Side-chain swaps in a nanobody against a Planctomycetia protein

The target is a putative restriction endonuclease domain-containing protein from Planctomycetia, possibly just one domain of it: MDTLILDEMLSEQIRQERADRGADRWDEVWDGVYIMAPLPNIEHQDLVSRLTSALLDGLTFADDSRVFAGVNVSDRLDDWKSNYRCPDVAVFLPESKAMDKESFFHGGPDFAVEVVSPRDRSREKLDFYASVGTTELLIVDRNPWALELWRLSEDELRCTGSARIDDGELSSTVIPFAFSLELGMKRAGIKVRQTADGRSWNA

The starting binder is a 115-residue nanobody (VHH): QVQLQESGGGLVQAGGSLRLSCAASGSTVSKAYVTWYRQAPGKQREWVATMSRRGRATYASSVEGRFTLSRDNAKNTVYLQMNSLKPEDTAVYYCNLFNRAGDYWGQGTQVTVSS

In silico complex, binder last:
């Protein structure tokens, strides 16, 4: 559950203390408001790890695509810590206009994933991702299980499709993958299919 | 102090319309994230729509095309126009205002859609 810190001096102190011990990995700042993100639950982490692995494995390193499980993205170059988000999974293609600034990207990933947690603000980030030029966002909802694919159109992300278990695939137009939900023993599984070669993974 | 006054809920027949209002005092809606959530009994709170800082509205797929967010800066009020209402829209609707000053919630307004 996210915690908001509104005092600017206290926020910087807390951010630095968390950074010093590596606890700030998923923290965000929304227009100056520091949001501390707790360690995600095991299910969330499992989904992120498996999705990251599938996307890494299915993209060839020779094309310089980069896939991250949690990376800071900002619309600001010099004052990036005043406004940044940390998508659960981020894909930057070789033609990306985002700039690698070592601690963050200035500009958005071409494709991102947000895995929804109870009472989180994932969908309140849609306008931010549009503003940094993210072309597609996959939202993984878990109660009830659903996938939503959002695509940038005229500076807005718009939902182009959704799928529940057994509803078929949502196909990316940005990366060579399609996504679907399947019944699982403990949770729904996300089937990730590489559309060019037919390989698939279960996330 | 920031206060949100929600209004416009009620009982309506399926296919009908309602307009919810979220009037703010002590903070400005035009420089904040303003979000409507809803919660049916025994269910988790569900995102409905957000008015971003840029003034852009985004909607849950379940309500897109039927619900419309708008903002009246002179009245410091955000509206949710709900058309073609369905029984599954029955819930308590909450307004949330989020900015540098804080994270504020209205008391909720009941919407009941009968078949």
């Amino acid at each position: 559950m996210d915690t908001l810190i509104l005092d600017e001096m206290l926020s910087e102190q807390i951010r630095q203390e968390r950074a010093d011990r590596g606890a700030d990995r998923w923290d965000e700042v929304w227009d100056g408001v520091y949001i501390m993100a707790p360690l995600p639950n095991i299910e969330h982490q499992d989904l992120v790890s498996r999705l990251t692995s599938a996307l890494l494995d299915g993209l060839t390193f020779a094309d310089d695509s980069r896939v991250f499980a949690g990376v800071n993205v900002s619309d600001r170059l010099d004052d990036w810590k005043s406004n940044y988000r940390c998508p659960d999974v981020a894909v930057f293609l070789p033609e990306s206009k985002a700039m690698d600034k070592e601690s963050f990207f200035h500009g958005g990933p071409d494709f991102a994933v947000e895995v929804v947690s109870p009472r989180d603000r994932s969908r309140e980030k849609l306008d931010f991702y549009a503003s940094v030029g993210t072309t597609e966002l996959l939202i993984v909802d878990r109660n009830p299980w659903a996938l939503e694919l959002w695509r940038l159109s005229e500076d807005e992300l718009r939902c182009t499709g959704s799928a529940r278990i057994d509803d078929g695939e949502l196909s990316s137009t940005v990366i060579p993958f399609a996504f679907s939900l399947e019944l699982g023993m403990k949770r729904a599984g996300i089937k990730v299919r590489q559309t060019a070669d037919g390989r698939s993974w279960n996330a | 102090q920031v206060q949100l006054q929600e209004s416009g809920g009620g009982l309506v027949q399926a296919g009908g319309s309602l307009r919810l209002s979220c009037a703010a005092s002590g903070s400005t809606v035009s420089k904040a994230y303003v979000t409507w959530y809803r919660q049916a009994p025994g269910k988790q709170r569900e995102w409905v729509a957000t008015m971003s800082r840029r003034g852009r509205a985004t909607y849950a797929s379940s309500v897109e095309g039927r619900f419309t967010l708008s903002r009246d800066n002179a009245k410091n009020t955000v509206y949710l126009q709900m058309n073609s209402l369905k029984p599954e829209d029955t819930a308590v609707y909450y307004c949330n205002l989020f900015n540098r000053a804080g994270d504020y919630w209205g008391q909720g307004t009941q919407v009941t859609v009968s078949s």

The target site combines an acidic helix face (E124, D127), flanked by R121, R123 and L126, with a nonpolar patch (W30, V33, I35) beside the loop residue D31. The binder's CDR2 meets D127, its CDR3 covers the patch, and its framework W47 rests on R123, L126 and W150. Numbering runs sequentially along each chain, without an antibody scheme.

All structures and binding effects here are computed, and none has been checked by experiment. Each mutant is built on and compared with the reference, meaning the best design so far. Swaps always refer to binder residues.

Q: Suppose someone swaps in N99F/R100M. Is that a predicted upgrade for binding?

A: No, a predicted downgrade. In the reference's CDR3, N99 only grazes target L6 and V33, but R100 forms a salt bridge with E8, hydrogen-bonds to the D31 backbone and lies against V33. The mutant has no reliable pose. Methionine cannot replace arginine's charge, a plausible cause, although the bulky phenylalanine may contribute.

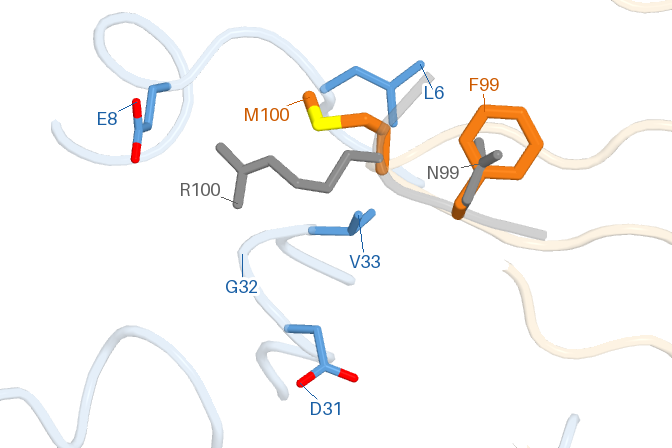
N99F/R100M overlaid on the reference pose near target L6, E8, D31 and V33, with old side chains gray, new ones orange and target residues blue. Only one of the repeated predictions is pictured each time, with dashes for its possible hydrogen bonds; the text follows the consensus of the predictions, so the two can differ.

Q: Is S52N expected to be harmful or helpful to the complex?

A: Harmful, by prediction. S52 in CDR2 sits against target D127 and hydrogen-bonds to it, whereas the mutant's placement is uncertain. Asparagine can also donate a hydrogen bond, but its longer amide may not suit a spacing that fits a small hydroxyl.

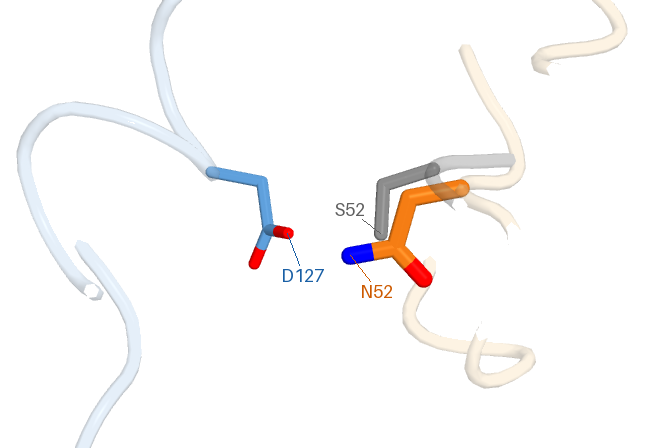
S52N overlaid on the reference pose beside target D127.

Q: Is T35D modelled as favourable or unfavourable for binding?

A: Unfavourable in the model. T35 in CDR1 lightly touches target E124, and the aspartate version finds no dependable binding mode. Placing one carboxylate beside another probably creates repulsion.

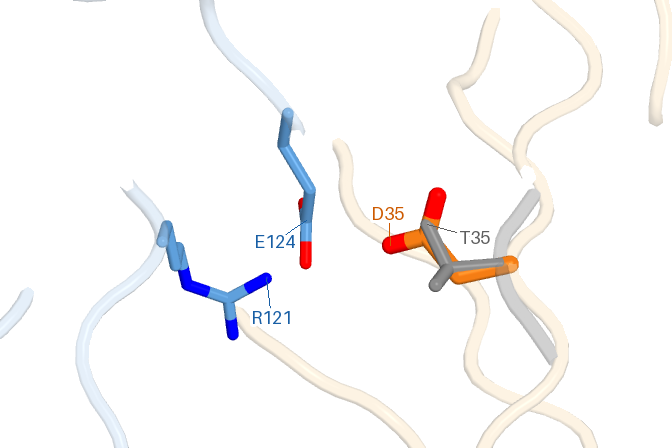
T35D overlaid on the reference pose near target R121 and E124.

Q: Is Y59F predicted to weaken or strengthen association with the target?

A: It is predicted to weaken it. Y59 in CDR2 only brushes target W150, yet removing its hydroxyl leaves the complex poorly defined. So faint a contact does not explain the result.

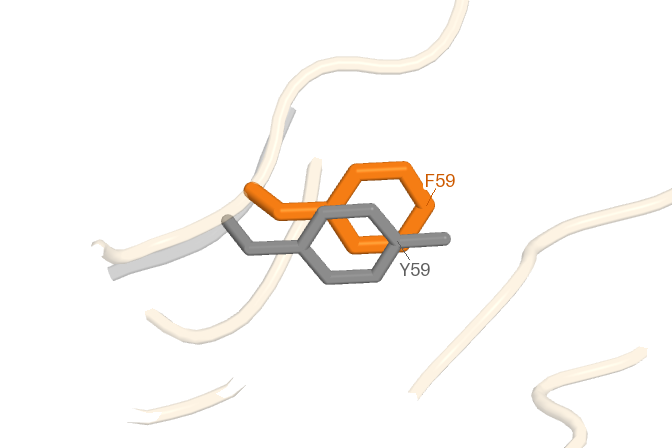
Y59F, with no target residue close enough to be drawn.

Q: With F98Y, would the binder be expected to hold the target more firmly?

A: No, less firmly, according to the prediction. F98 in CDR3 nestles among target L4, W30, V33, I35 and R121. With tyrosine, no convincing pose emerges. The added hydroxyl may crowd this largely nonpolar pocket or be buried without a partner.

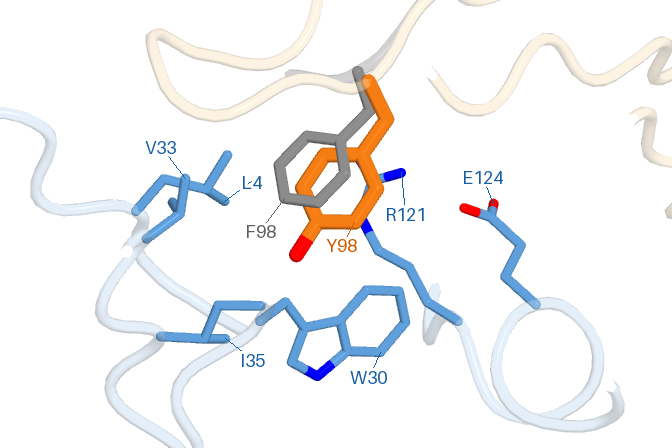
F98Y overlaid on the reference pose among target L4, W30, V33, I35 and R121.

Q: True or false: N99D costs the binder some of its predicted binding.

A: True, predicted binding is lost. N99 makes only glancing contact with target L6 and V33, and the mutant cannot be placed reliably. Aspartate is nearly the same shape as asparagine, so the likely problem is negative charge beside a nonpolar patch or an effect on the CDR3 loop itself.

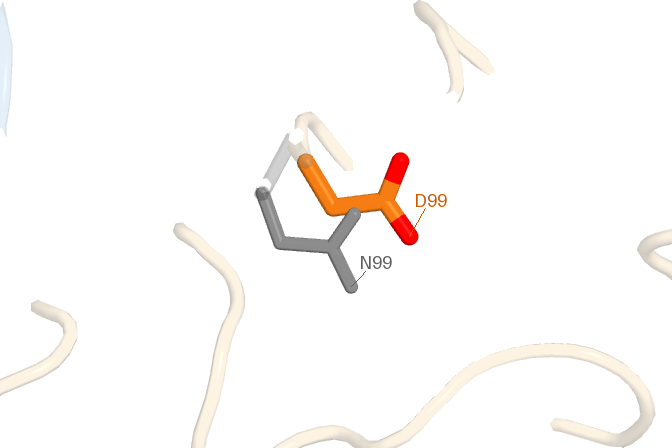
N99D, with no target residue within drawing range.

Q: Suppose T28D goes in. Does the model count that as an upgrade?

A: Yes, a predicted upgrade. Position 28 in CDR1 makes no lasting contact with the target as either threonine or aspartate, so the contacts offer no explanation. T28D is carried forward in the new reference.

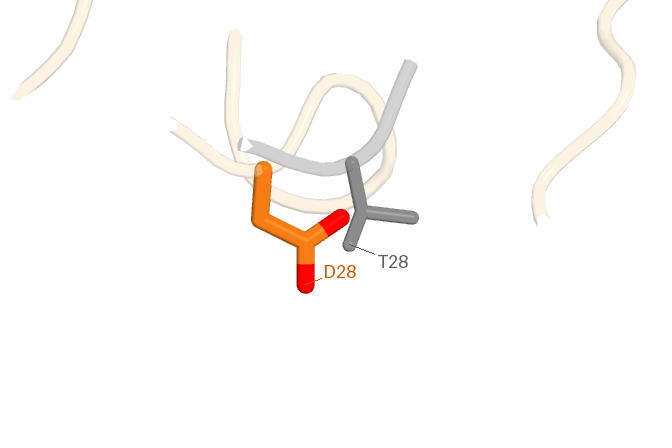
T28D, with no target residue near enough to appear.

Q: Is T35R harmful or helpful to the modelled complex?

A: Very harmful, by prediction. T35 skims target E124, so arginine might seem a natural partner, but the mutant has no trustworthy pose. It may be too long for the space, and target R121 is also nearby. With aspartate also losing, this position appears to prefer a small, neutral side chain.

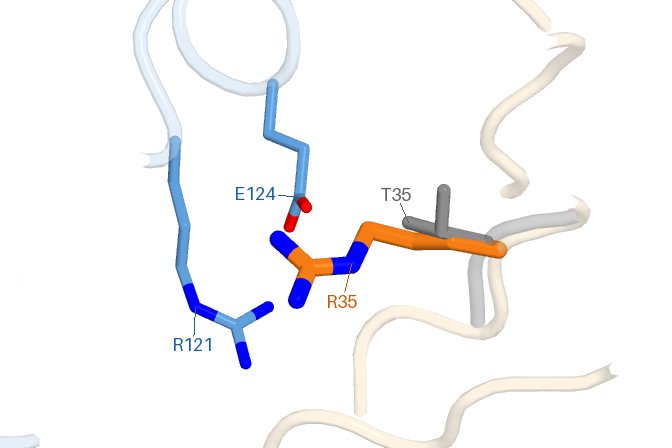
T35R overlaid on the reference pose near target R121 and E124.

Q: State whether S52T/R54K is favourable or unfavourable for predicted binding.

A: Strongly unfavourable in the model. Both CDR2 residues engage target D127, S52 by a hydrogen bond and R54 by a salt bridge, and R54 also leans on S131. The mutant's position is unresolved. The swaps keep a hydroxyl and a positive charge, which suggests that exact geometry matters, though either could be responsible.

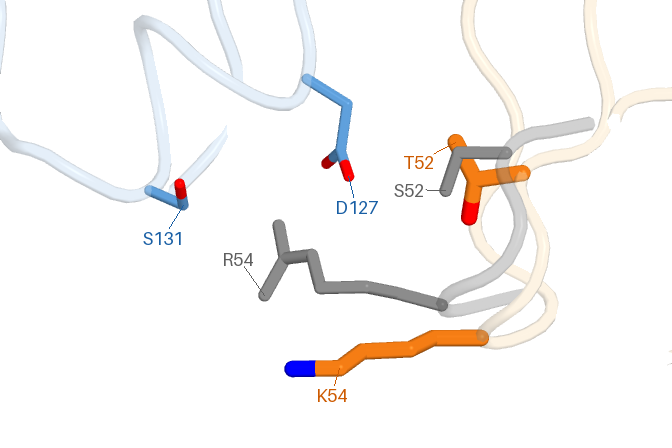
S52T/R54K overlaid on the reference pose beside target D127 and S131.

Q: Does Y33F/R100H weaken or strengthen the computed association?

A: It greatly weakens the computed association. Y33 in CDR1 rests on target W30 and hydrogen-bonds to D31 and R85. R100 pairs with E8, hydrogen-bonds to the G32 backbone and contacts G32 and V33. No clear pose remains. Phenylalanine lacks the hydroxyl and histidine is shorter and mostly uncharged, so polar anchors may be lost at both positions.

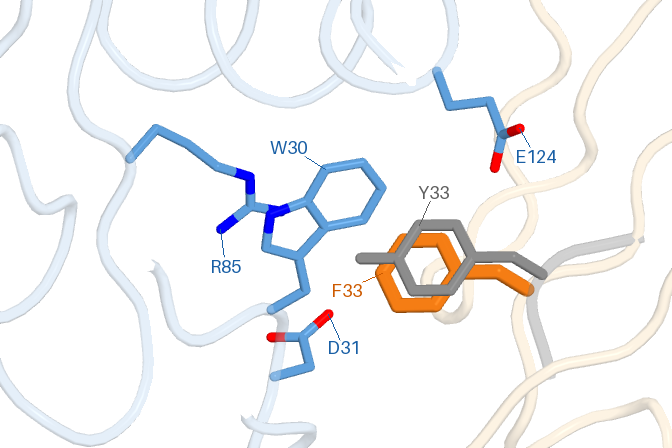
Y33F among target W30, D31, R85 and E124.

Q: Given A57V/F98L, is the binder predicted to hold on more firmly?

A: Yes, much more firmly in the prediction. A57 in CDR2 has no regular target contact, while V57 just reaches E156. F98 touches target L4, W30, V33, I35 and R121, whereas L98 settles against I5, W30 and V33. Elsewhere, binder Q44 loses its hydrogen bond to target N143.

Leucine may fit the patch more comfortably than a rigid ring, and valine may steady the CDR2 strand, but neither swap is tested alone. Both join the reference.

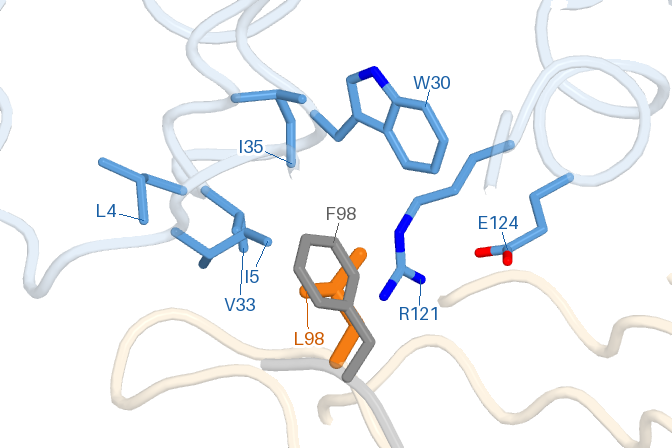
F98L among target L4, I5, W30, V33, I35 and R121.

Q: True or false: T50I/Y59W is expected to cost the binder some binding.

A: True, and the predicted loss is large. In CDR2, T50 lies against target E124 and Y59 grazes W150. The mutant lacks a settled pose. Isoleucine puts a larger, wholly nonpolar group beside a carboxylate, and tryptophan adds bulk where even phenylalanine is disfavoured. Their effects cannot be separated.

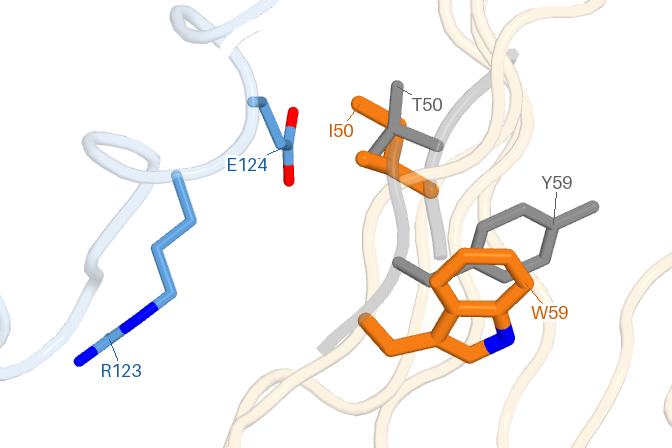
T50I/Y59W near target R123 and E124.

Q: Suppose someone swaps in N99S. Is that an upgrade in the model?

A: Yes, a predicted upgrade. N99 brushes target I5 and V33 in this reference, and S99 brushes L6 and V33. Farther off, framework E64 gains a salt bridge with target R158. The local contacts explain little, but a small, neutral residue may let CDR3 seat better, consistent with the losses involving aspartate and phenylalanine. N99S is kept.

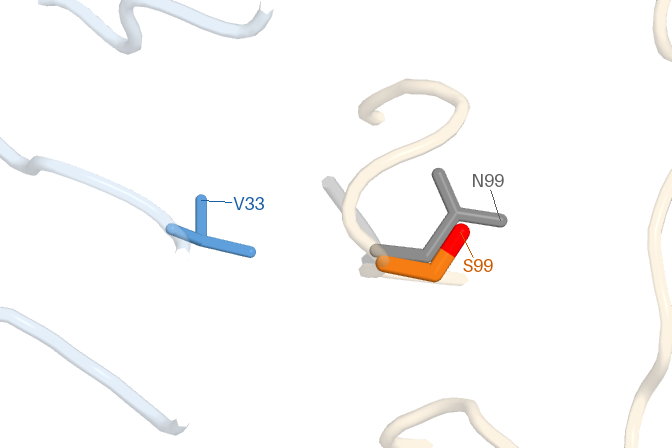
N99S beside target V33.

Q: Is S52A/R56Q predicted to harm or help the complex?

A: It is predicted to harm it badly. S52 hydrogen-bonds to target D127, and its CDR2 neighbour R56 now lies against the same residue. The mutant cannot be docked with confidence. Removing both a hydroxyl and a positive charge probably leaves D127 poorly matched, though the share of each swap is unknown.

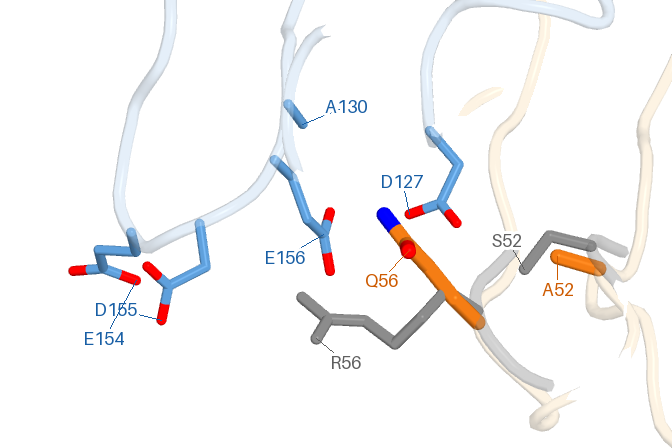
S52A/R56Q overlaid on the reference pose near target D127, A130 and E154 to E156.

Q: Is L98S/S99L favourable or unfavourable for modelled binding?

A: Very unfavourable in the model. In the current reference, L98 contacts target L4, W30 and R121, while S99 skims L6 and V33. Exchanging them yields no dependable pose. Composition is unchanged, so placement seems to matter: leucine leaves the position facing the patch for one that hardly reaches the target.

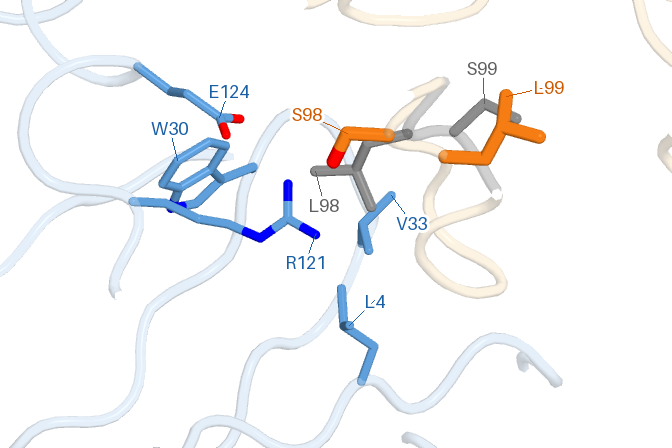
L98S/S99L overlaid on the reference pose near target L4, W30, V33 and R121.

Q: Is R54S expected to weaken or strengthen the association?

A: It is expected to weaken it. R54 forms a salt bridge with target D127, which serine scarcely reaches. Binder R56 takes up a salt bridge with D127, but Y33 loses its hydrogen bonds to target D31 and R85, and T50 comes away from E124. R54 therefore seems to help position the wider interface, a role its neighbour does not fully take over.

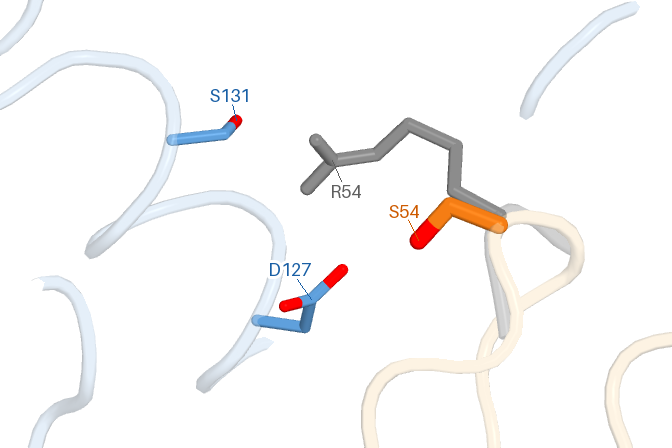
R54S beside target D127 and S131.

Q: With T50Y/T58N, would the modelled binder grip the target more firmly?

A: No, far less firmly, by prediction. These CDR2 threonines rest on the target helix, T50 on E124 and T58 on L126. The mutant's binding mode is uncertain. Tyrosine may be too large for the gap, and asparagine offers leucine a less greasy surface, so either could be at fault.

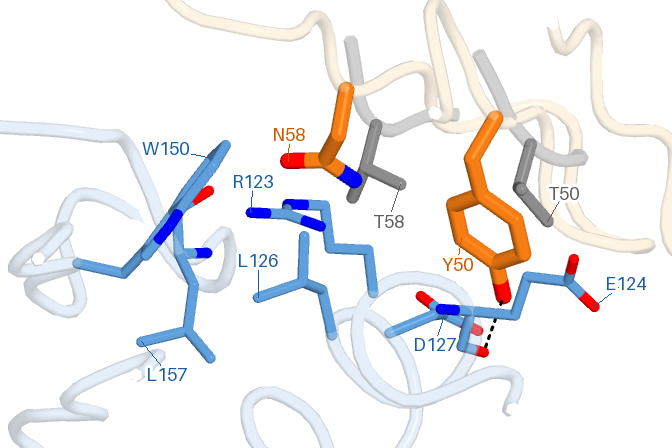
T50Y/T58N near target R123, E124, L126, D127 and W150.

Q: True or false: R53P/R56H costs the binder some predicted binding.

A: False; it gains predicted binding. In CDR2, R53 lies against target D31 and hydrogen-bonds to its backbone, while P53 only grazes it. R56 simply rests on D127, whereas H56 keeps that contact and adds a hydrogen bond. Proline may stiffen the loop and histidine may suit the distance to D127, but credit belongs to the pair. Both swaps are kept.

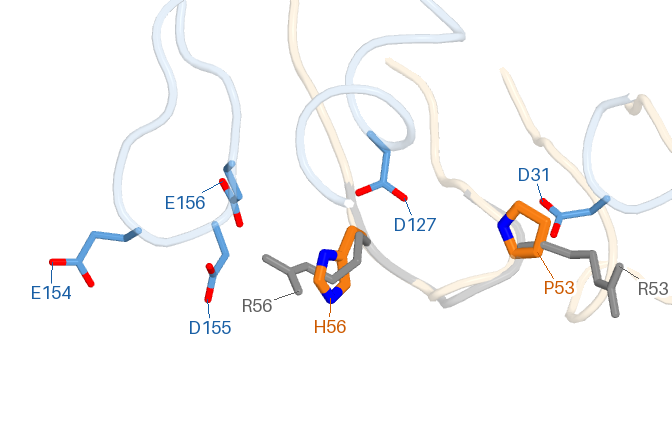
R53P/R56H near target D31, D127 and E154 to E156.

The best design overall carries T28D/R53P/R56H/A57V/F98L/N99S. It has a confidently modelled interface and is predicted to bind far better than the start: QVQLQESGGGLVQAGGSLRLSCAASGSDVSKAYVTWYRQAPGKQREWVATMSPRGHVTYASSVEGRFTLSRDNAKNTVYLQMNSLKPEDTAVYYCNLLSRAGDYWGQGTQVTVSS

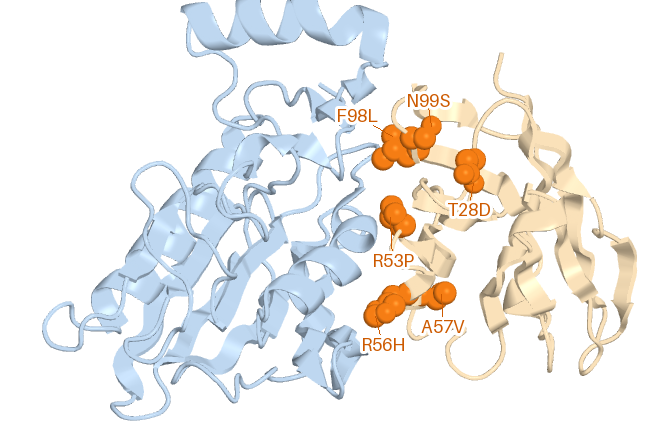
The whole final complex, with the target pale blue, the binder pale orange and side chains that differ from the start as orange spheres.

For this target, the predictions favour surrounding D127 with well-placed donors: the binder's small S52, long and positive R54, and H56, which arrives together with P53. At target E124 they favour compact, neutral threonines at binder positions 35 and 50, with Y37 supplying a hydrogen bond. The target's W30 and V33 patch appears to want a nonpolar side chain at 98, with leucine in the best design, followed by a small, neutral serine at 99.

Around these, the modelled interface relies on binder Y33 for target W30, D31 and R85, R100 for E8, and N96 and D103 for R121. Binder W47 and T58 cover target L126, and E64 pairs with R158. Several of these are never swapped alone, so their individual importance is inferred. D28 and Y59 are favoured for reasons the contacts do not reveal.

The predictions argue against charge at 35, a hydroxyl at 98, negative charge at 99, and replacing S52 or R54. Less certainly, since the evidence comes from paired swaps, they also argue against extra bulk at 50 or 99 and against giving up Y33 or R100.